# Mutating a minibinder against a bacterial DUF1499 protein

The target is a bacterial DUF1499 domain-containing protein.

Target sequence: MRRTFTLILLLSFCWLTSISPAQASLFSFSGSRPTNLGLHNDRLTECPSTPNCVNSFSSDSTHAIAPLKSSNIEKAFADLKQVIESQPRTKIIESTENYLYAEFTSKLMGFVDDVEFYLDKTSKAIQVRSASRLGESDLGVNRQRIESIRTQLSENVT

Starting binder: MKSLVERSDEEVERRPDHKAPPSIVRQFREIFLQLDERLADPDAPEEDRRDAERALDAFLFFYLA

Predicted structure:
């Protein structure tokens, strides 16, 4: 028991001390992992009113983005996981046979974006949601991320 | 073209009634000084410029609102 408590304290302390003094207050502004993500009635959570979110279930021009499509959507979903795992500063949070959730952290400021993929067999597509935790404008980062992944998946279909 | 610290200082002056704690304003100003120095490098990646603009956006809309 004493060794377990000491290890927990050391891990907590190391986590706090891994933040540089210049960036300690920035992590306090990166936000917390949302609790409302995931699949709900075979849909991804709606975007908030802020423009720093894209969602393939959305119809408005601010948030709408095309789902990922492929002639072999199940292979594309398997390839997607590998593409995400190869990306810098990513962390897989949840991975099932039809759902993938990853955190993407920006290099310089440590902004965290929550990125979700749903293998939707009804539409034969991968539905997507990519959203920032903080800010209003993401300068197009969430849309660009999905379009970059779309391109990488098309290059990997062999 | 105005630096991030110049742009942020101007917005703080335009909003004398903002509710941001003084420590938050100072921390962001330090961040913008460091970002300006980094982005003066001609080889700075476009990703870094975009990330810096996100930081300015977050400051203006969530802390100076």
């Amino acid at each position: 028991m004493r060794r377990t408590f000491t290890l927990i304290l050391l891990l907590s302390f190391c986590w706090l001390t891994s933040i540089s003094p210049a960036q300690a207050s920035l992590f306090s502004f990166s936000g917390s992992r949302p609790t409302n993500l995931g699949l709900h009635n075979d849909r991804l959570t709606e975007c908030p009113s802020t423009p720093n979110c894209v969602n393939s279930f959305s119809s408005d021009s601010t948030h709408a983005i095309a789902p990922l499509k492929s002639s072999n959507i199940e292979k594309a979903f398997a390839d997607l996981k590998q593409v995400i795992e190869s990306q810098p500063r990513t962390k897989i949070i949840e991975s099932t046979e039809n759902y993938l959730y990853a955190e993407f952290t920006s290099k310089l400021m440590g902004f965290v974006d929550d990125v979700e993929f749903y293998l939707d067999k009804t539409s034969k597509a991968i539905q997507v949601r990519s959203a920032s935790r903080l800010g209003e404008s993401d300068l197009g980062v969430n849309r660009q991320r999905i379009e970059s992944i779309r391109t990488q998946l098309s290059e990997n279909v062999t | 073209m105005k630096s991030l610290v110049e742009r942020s200082d101007e917005e703080v002056e335009r909003r004398p009634d903002h509710k941001a704690p003084p420590s938050i304003v100072r921390q962001f100003r330090e961040i913008f000084l460091q970002l300006d120095e980094r982005l003066a490098d001609p080889d700075a990646p476009e990703e870094d410029r975009r990330d810096a603009e996100r930081a300015l956006d977050a400051f203006l809309f969530f802390y100076l609102a």

Every structure and outcome here is a model's prediction, not a lab measurement.

Round 1. The binder with Q27->Y + F61->K + Y63->H should bind about as avidly as the starting design, which remains our reference. On the binder's second helix, Y27 only grazes the target's L26 and F27. On its third, K61 rests against the target's E136 as the phenylalanine did, and position 63 makes no lasting contact either way. The opposite charges of K61 and E136 bring no evident gain.

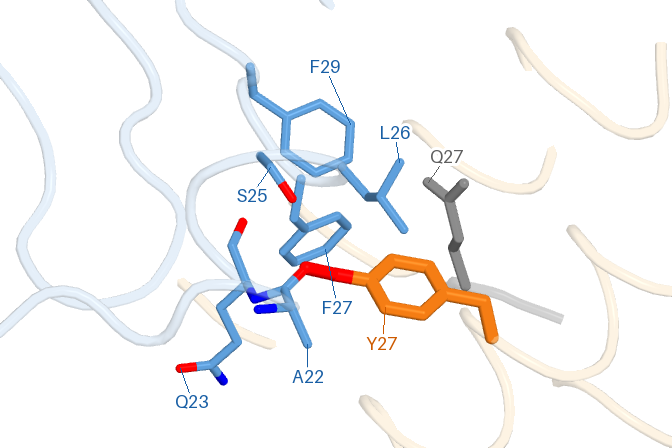
Q27->Y near the target's L26, F27 and F29, with the old side chain in gray, the new one in orange and target residues in blue. Dashes in these pictures mark polar contacts in a single prediction; the discussion ignores those that don't recur across predictions.

Round 2. If Q27->S + D48->Q + D51->Y were made, binding would probably be badly compromised, and the model cannot place this binder with confidence. In the reference, the third helix's D48 forms a salt bridge with the target's K107, while D51 hydrogen-bonds to S106 and the backbone of L108 and M109. A carboxylate suits such a cluster of donors, so a bulky tyrosine at 51 is a plausible culprit, though it is not tested alone.

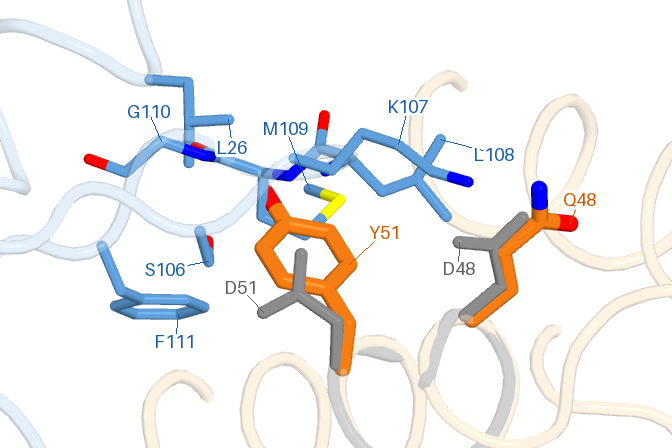
D51->Y and D48->Q, laid onto the reference pose beside target residues S106 to F111.

Round 3. For R38->K + E47->D, the model expects binding to hold, so the reference stays. K38, on the second helix, leans on the target's L108 just as the arginine did. The shorter D47, on the third, gives up a salt bridge to the target's R89 and only brushes Q144, while the binder's R50 gains a hydrogen bond to the target's L139 backbone. That salt bridge may be dispensable.

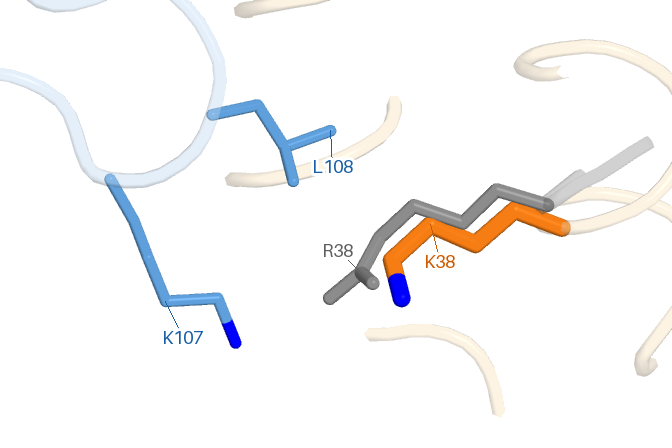
R38->K beside the target's K107 and L108.

Round 4. If R54->Q is applied, predicted binding goes down and the pose becomes uncertain. From the middle of the third helix, R54 lies against the target's F111 and D138, forms a salt bridge with D113 and hydrogen-bonds to S132. Glutamine is shorter and neutral, so it probably cannot supply the same mix of reach and charge.

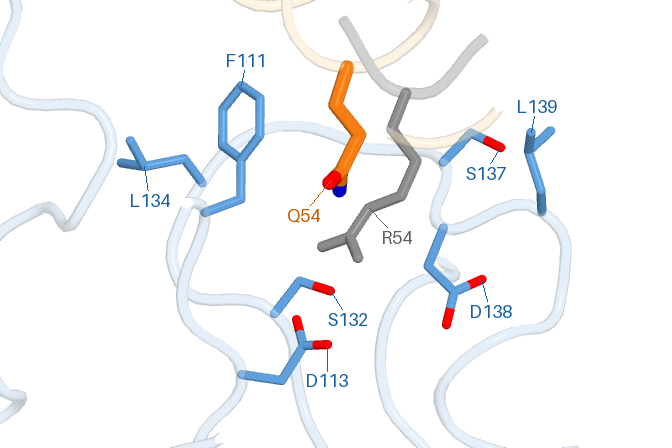
R54->Q among the target's F111, D113, S132 and D138.

Round 5. The binder with D48->W + R54->F should bind far less avidly than the reference, and it has no reliable pose. Both mutations replace a charge with an aromatic ring, ruling out the salt bridges to the target's K107 and D113. Round 4 makes the missing arginine a likely contributor, and the tryptophan may add to the damage.

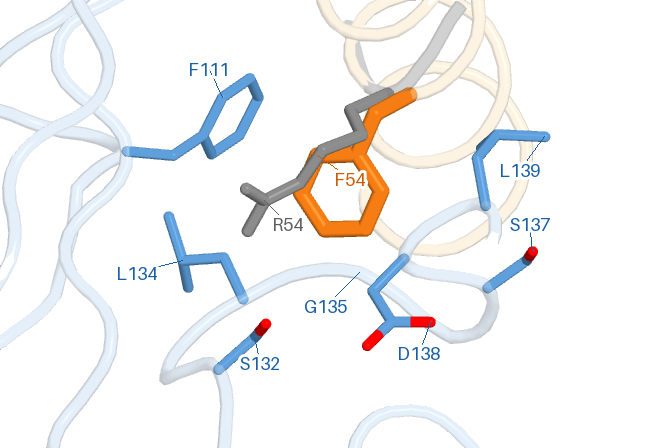
R54->F, laid onto the reference pose near the target's F111, S132 and D138.

Round 6. If D51->E + E53->D were made, binding would probably be about the same, and neither is kept. E51 preserves the hydrogen bonds to the target's S106 and the L108 and M109 backbone, and now also presses against S106 and F111. D53, on the same helix, still touches the target's L139. Elsewhere, the binder's E47 loses its salt bridge. The site around position 51 seems to accept either length of acid.

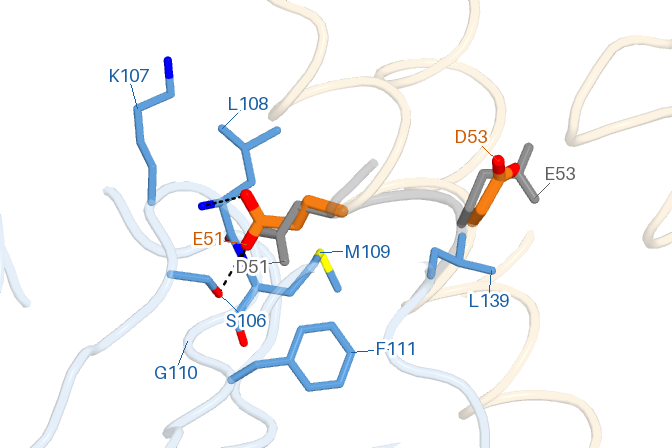
D51->E and E53->D with target residues S106 to F111 and L139.

Round 7. For Q34->E, the model expects binding to stay level, leaving the reference in place. Q34, on the second helix, has no steady partner. The glutamate hydrogen-bonds to the backbone of the target's M1 and R2 and touches M1 and T4. Chain ends are often mobile, which may be why these contacts add so little.

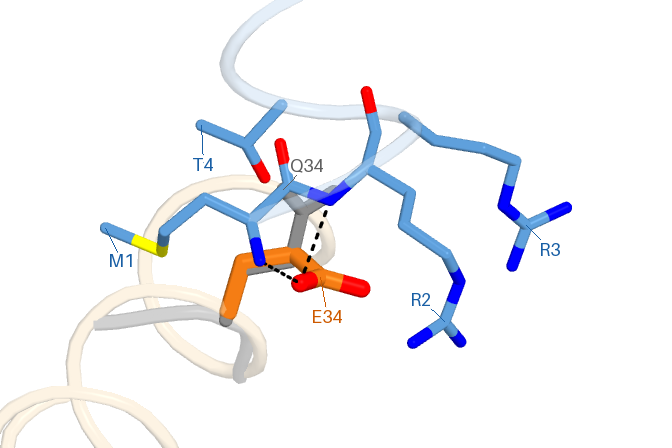
Q34->E near target residues M1 to T4, with the old binder laid onto the new pose.

Round 8. With L35->V + F61->H applied, predicted binding goes up, and this design becomes the reference. On the second helix, L35 touched only the target's M109, whereas V35 meets F27, L108 and M109. H61 stays against the target's E136. The pose shifts, costing the binder its R38 contact with L108, its A58 contact with F111 and its D57 hydrogen bond to E136. The smaller valine may let the helix settle onto this hydrophobic patch, but its effect cannot be separated from the histidine's.

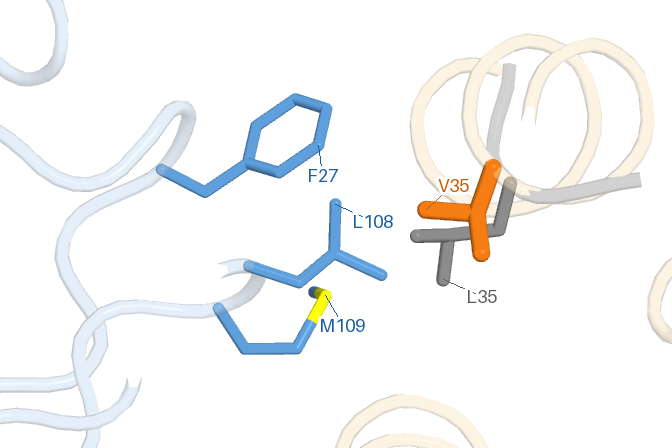
L35->V with the target's F27, L108 and M109, the old binder laid onto the new pose.

Round 9. The binder with E47->Q + A55->V should bind much more weakly than the reference, and the model finds no convincing placement. Q47 lacks the charge for a salt bridge with the target's R89, though losing that bridge was tolerated earlier. The third helix's A55 nestles against the target's F29, M109 and F111. Valine branches close to the backbone and is a poorer helix former, so it may fit awkwardly there.

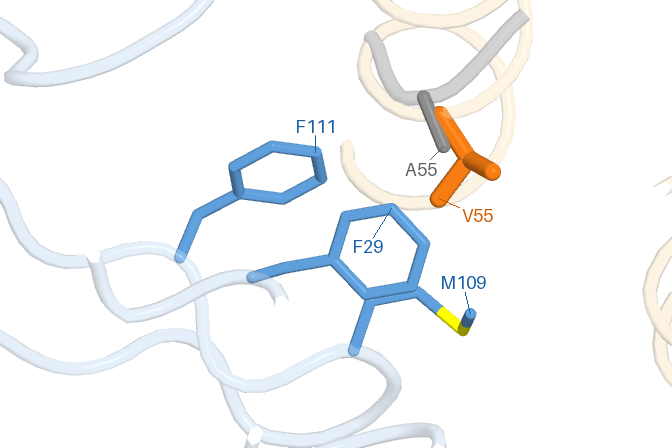
A55->V facing the target's F29, M109 and F111.

Round 10. If I31->Y + Q34->M + D48->L were made, binding would probably suffer severely, with the pose left in doubt. In the current reference, the second helix's I31 and Q34 both touch the target's F27, and D48 touches L108. More hydrophobic bulk might seem to suit those partners, but it could also crowd them. The contacts do not single out a cause.

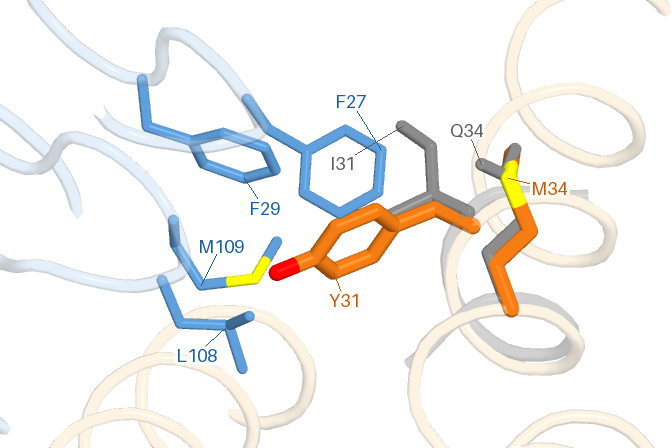
I31->Y and Q34->M, laid onto the reference pose near the target's F27, F29, L108 and M109.

Round 11. For Q34->I + E47->W, the model expects binding to fall. I34 keeps the contact with the target's F27, while W47 trades the R89 salt bridge for packing against V141 and Q144. The pose moves: the binder's H61 leaves the target's E136, and D57 regains its hydrogen bond to that residue's backbone. Making room for the large ring may disturb the fit further along the helix.

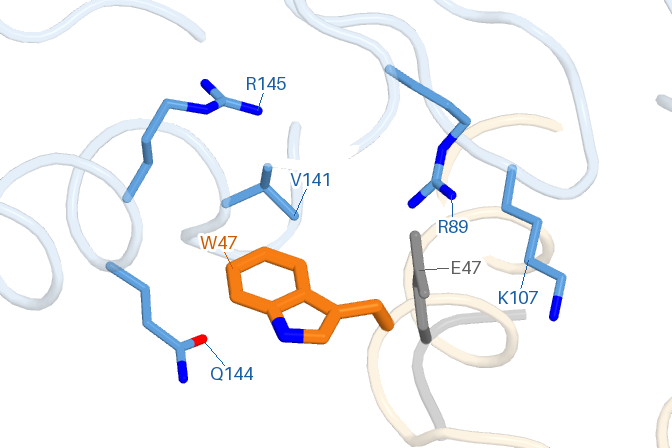
E47->W among the target's R89, V141 and Q144.

Round 12. If E53->W + A55->R + D57->E is applied, predicted binding drops sharply and no trustworthy pose emerges. All three lie on the third helix, where E53 touches the target's L139 and D57 hydrogen-bonds to the S137 backbone. Arginine at 55 is the natural suspect, since it would put a charge against the target's hydrophobic F29, M109 and F111, but the other mutations may share the blame.

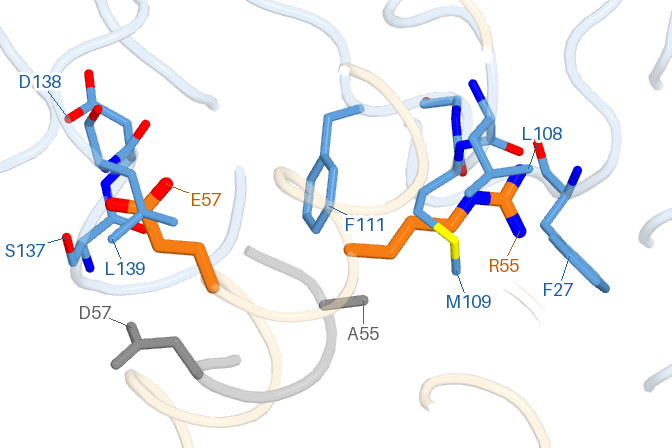
A55->R and D57->E, laid onto the reference pose near the target's M109, F111 and S137.

Round 13. The binder with F62->D should bind more avidly than the reference, and it takes over that role. Near the end of the third helix, F62 no longer has a steady contact in the reference pose. Aspartate touches the target's L134 and hydrogen-bonds to the G135 backbone, which a phenylalanine side chain cannot do. The binder also recovers the D57 bond to E136 and the A58 contact with F111, suggesting that the new bond helps seat this end of the helix.

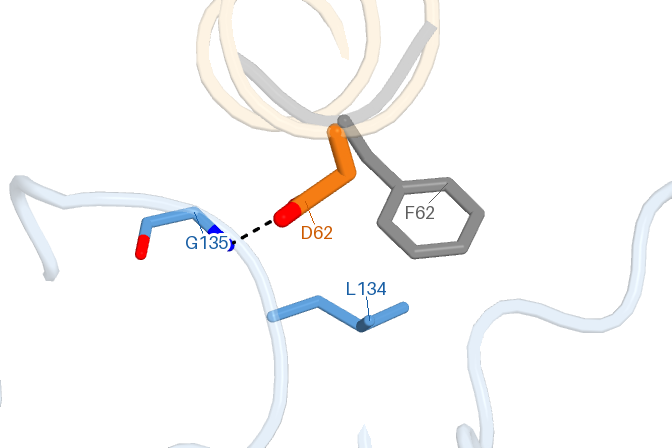
F62->D beside the target's L134 and G135, with the old binder laid onto the new pose.

Round 14. If I31->E + E53->F were made, binding would probably be heavily impaired, and the model is unsure where the binder sits. E31 puts a charge where isoleucine lay against the target's F27, likely a poor trade. F53 brings a ring to the position beside the target's L139. Round 12 also had an aromatic at 53, so either mutation could be responsible.

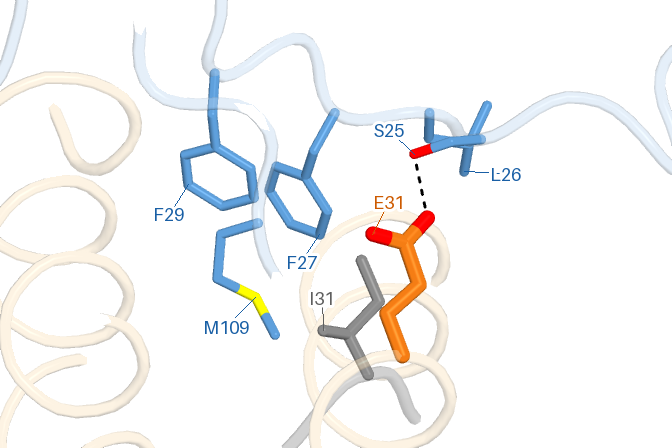
I31->E near the target's F27, F29 and M109.

Round 15. For Q34->E + D51->E, the model expects binding to rise, and both enter the reference. E34 now lies against the target's F27, where Q34 had no stable contact. E51 keeps aspartate's hydrogen bonds and adds one to the target's K107 backbone. The binder's I31 also gains F29 and its R54 gains L139, although E47 and D48 lose their salt bridges and R50 its bond to Q144. These mutations made no clear difference in rounds 6 and 7, so the benefit seems to depend on their pairing or on the mutations kept since.

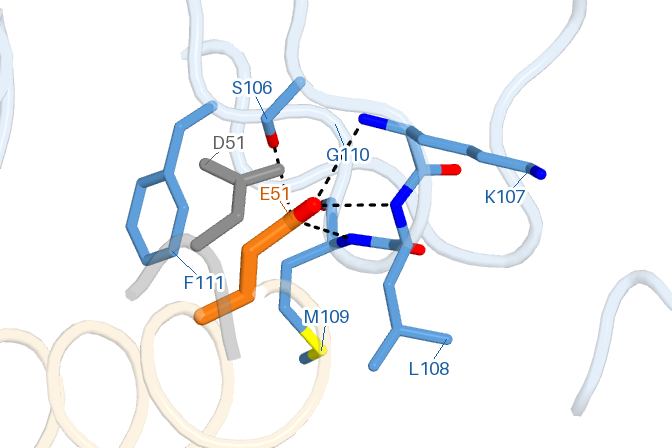
D51->E alongside target residues S106 to F111.

Round 16. If D48->P is applied, predicted binding plunges and the pose is no longer dependable. In this reference, D48 touches the target's L108 but has no salt bridge to lose. Proline lacks a backbone NH and restricts the chain, so it may distort the third helix about a turn before the hydrogen bonds made by E51.

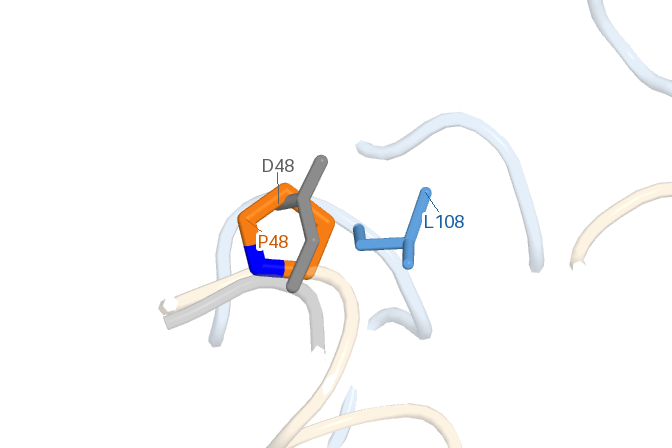
D48->P, laid onto the reference pose next to the target's L108.

Round 17. The binder with E51->D + A58->V should bind more avidly than the reference, which it replaces. Back at aspartate, position 51 gives up the bond to the target's K107 backbone but keeps the others and packs against L108, M109 and F111. Further along the helix, V58 adds the target's L134 to alanine's contacts with F29 and F111. The binder's E47 and D48 salt bridges return, while R54 leaves L139 and D62 leaves L134. Fuller packing and restored charge pairs could both contribute.

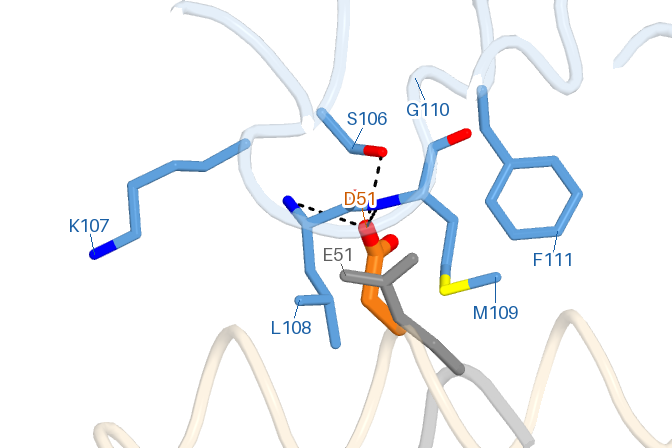
E51->D alongside target residues S106 to F111.

Round 18. If R38->L + A55->L + H61->F were made, binding would probably improve, and all three are kept. R38 rested on the target's L26, while L38 only skims L26 and L108. L55 meets the same target residues as alanine did, F29, M109 and F111, presumably filling the space better. That argues against size alone as valine's problem in round 9. F61 extends histidine's contact with the target's E136 to T50 and G135. The gain belongs to the set, and it comes despite the binder's D57 now lying close to the like-charged E136.

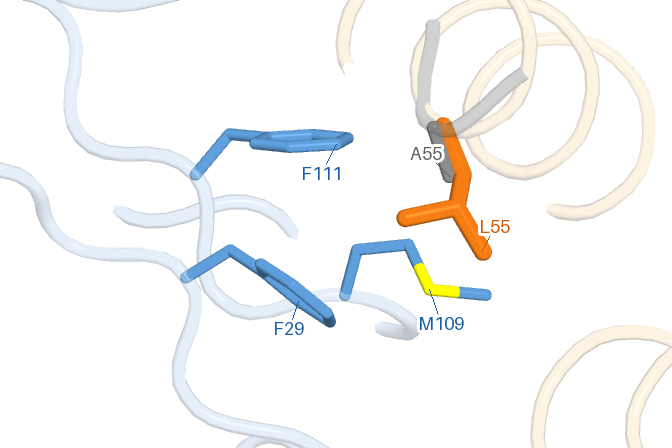
A55->L facing the target's F29, M109 and F111.

The round 18 design is the best overall, with a confidently modelled interface and predicted binding far stronger than at the start. It carries Q34->E + L35->V + R38->L + A55->L + A58->V + F62->D, while positions 51 and 61 are back to their original residues.

Final binder: MKSLVERSDEEVERRPDHKAPPSIVRQFREIFLEVDELLADPDAPEEDRRDAERLLDVFLFDYLA

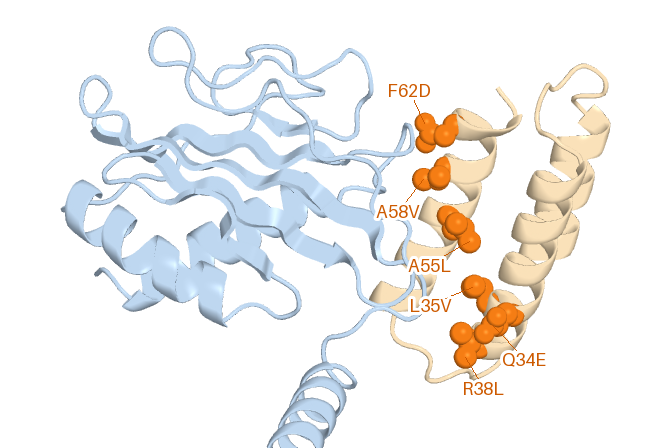
The final complex, with the target in pale blue, the binder in pale orange and side chains that differ from the start as orange spheres.

So what does this target want? The predictions favor a third helix with precisely placed charges. The binder's R54 pairs with the target's D113 and S132, and an acid at 51, aspartate in the best design, meets S106 and the L108 and M109 backbone. Aspartates at binder positions 57 and 62 hold the backbone of the target's G135 to S137 loop. The binder's E47 and D48 add salt bridges to R89 and K107, though these come and go among well-predicted designs.

Beside these polar anchors, the predictions favor aliphatic side chains on the target's hydrophobic patch: I31 and V35 against F27, L55 against F29, M109 and F111, and V58 against F111 and L134. The binder's E34 also lies on F27, and F61 covers the target's T50, G135 and E136. Most of this support comes from combined mutations.

The clearest things to avoid, according to the model, are replacing R54 and putting proline at 48. Predicted binding also falls in every variant that removes the acid at 48 or 51, replaces I31, puts an aromatic at 47 or 53, or has valine or arginine at 55, although those mutations always come with others.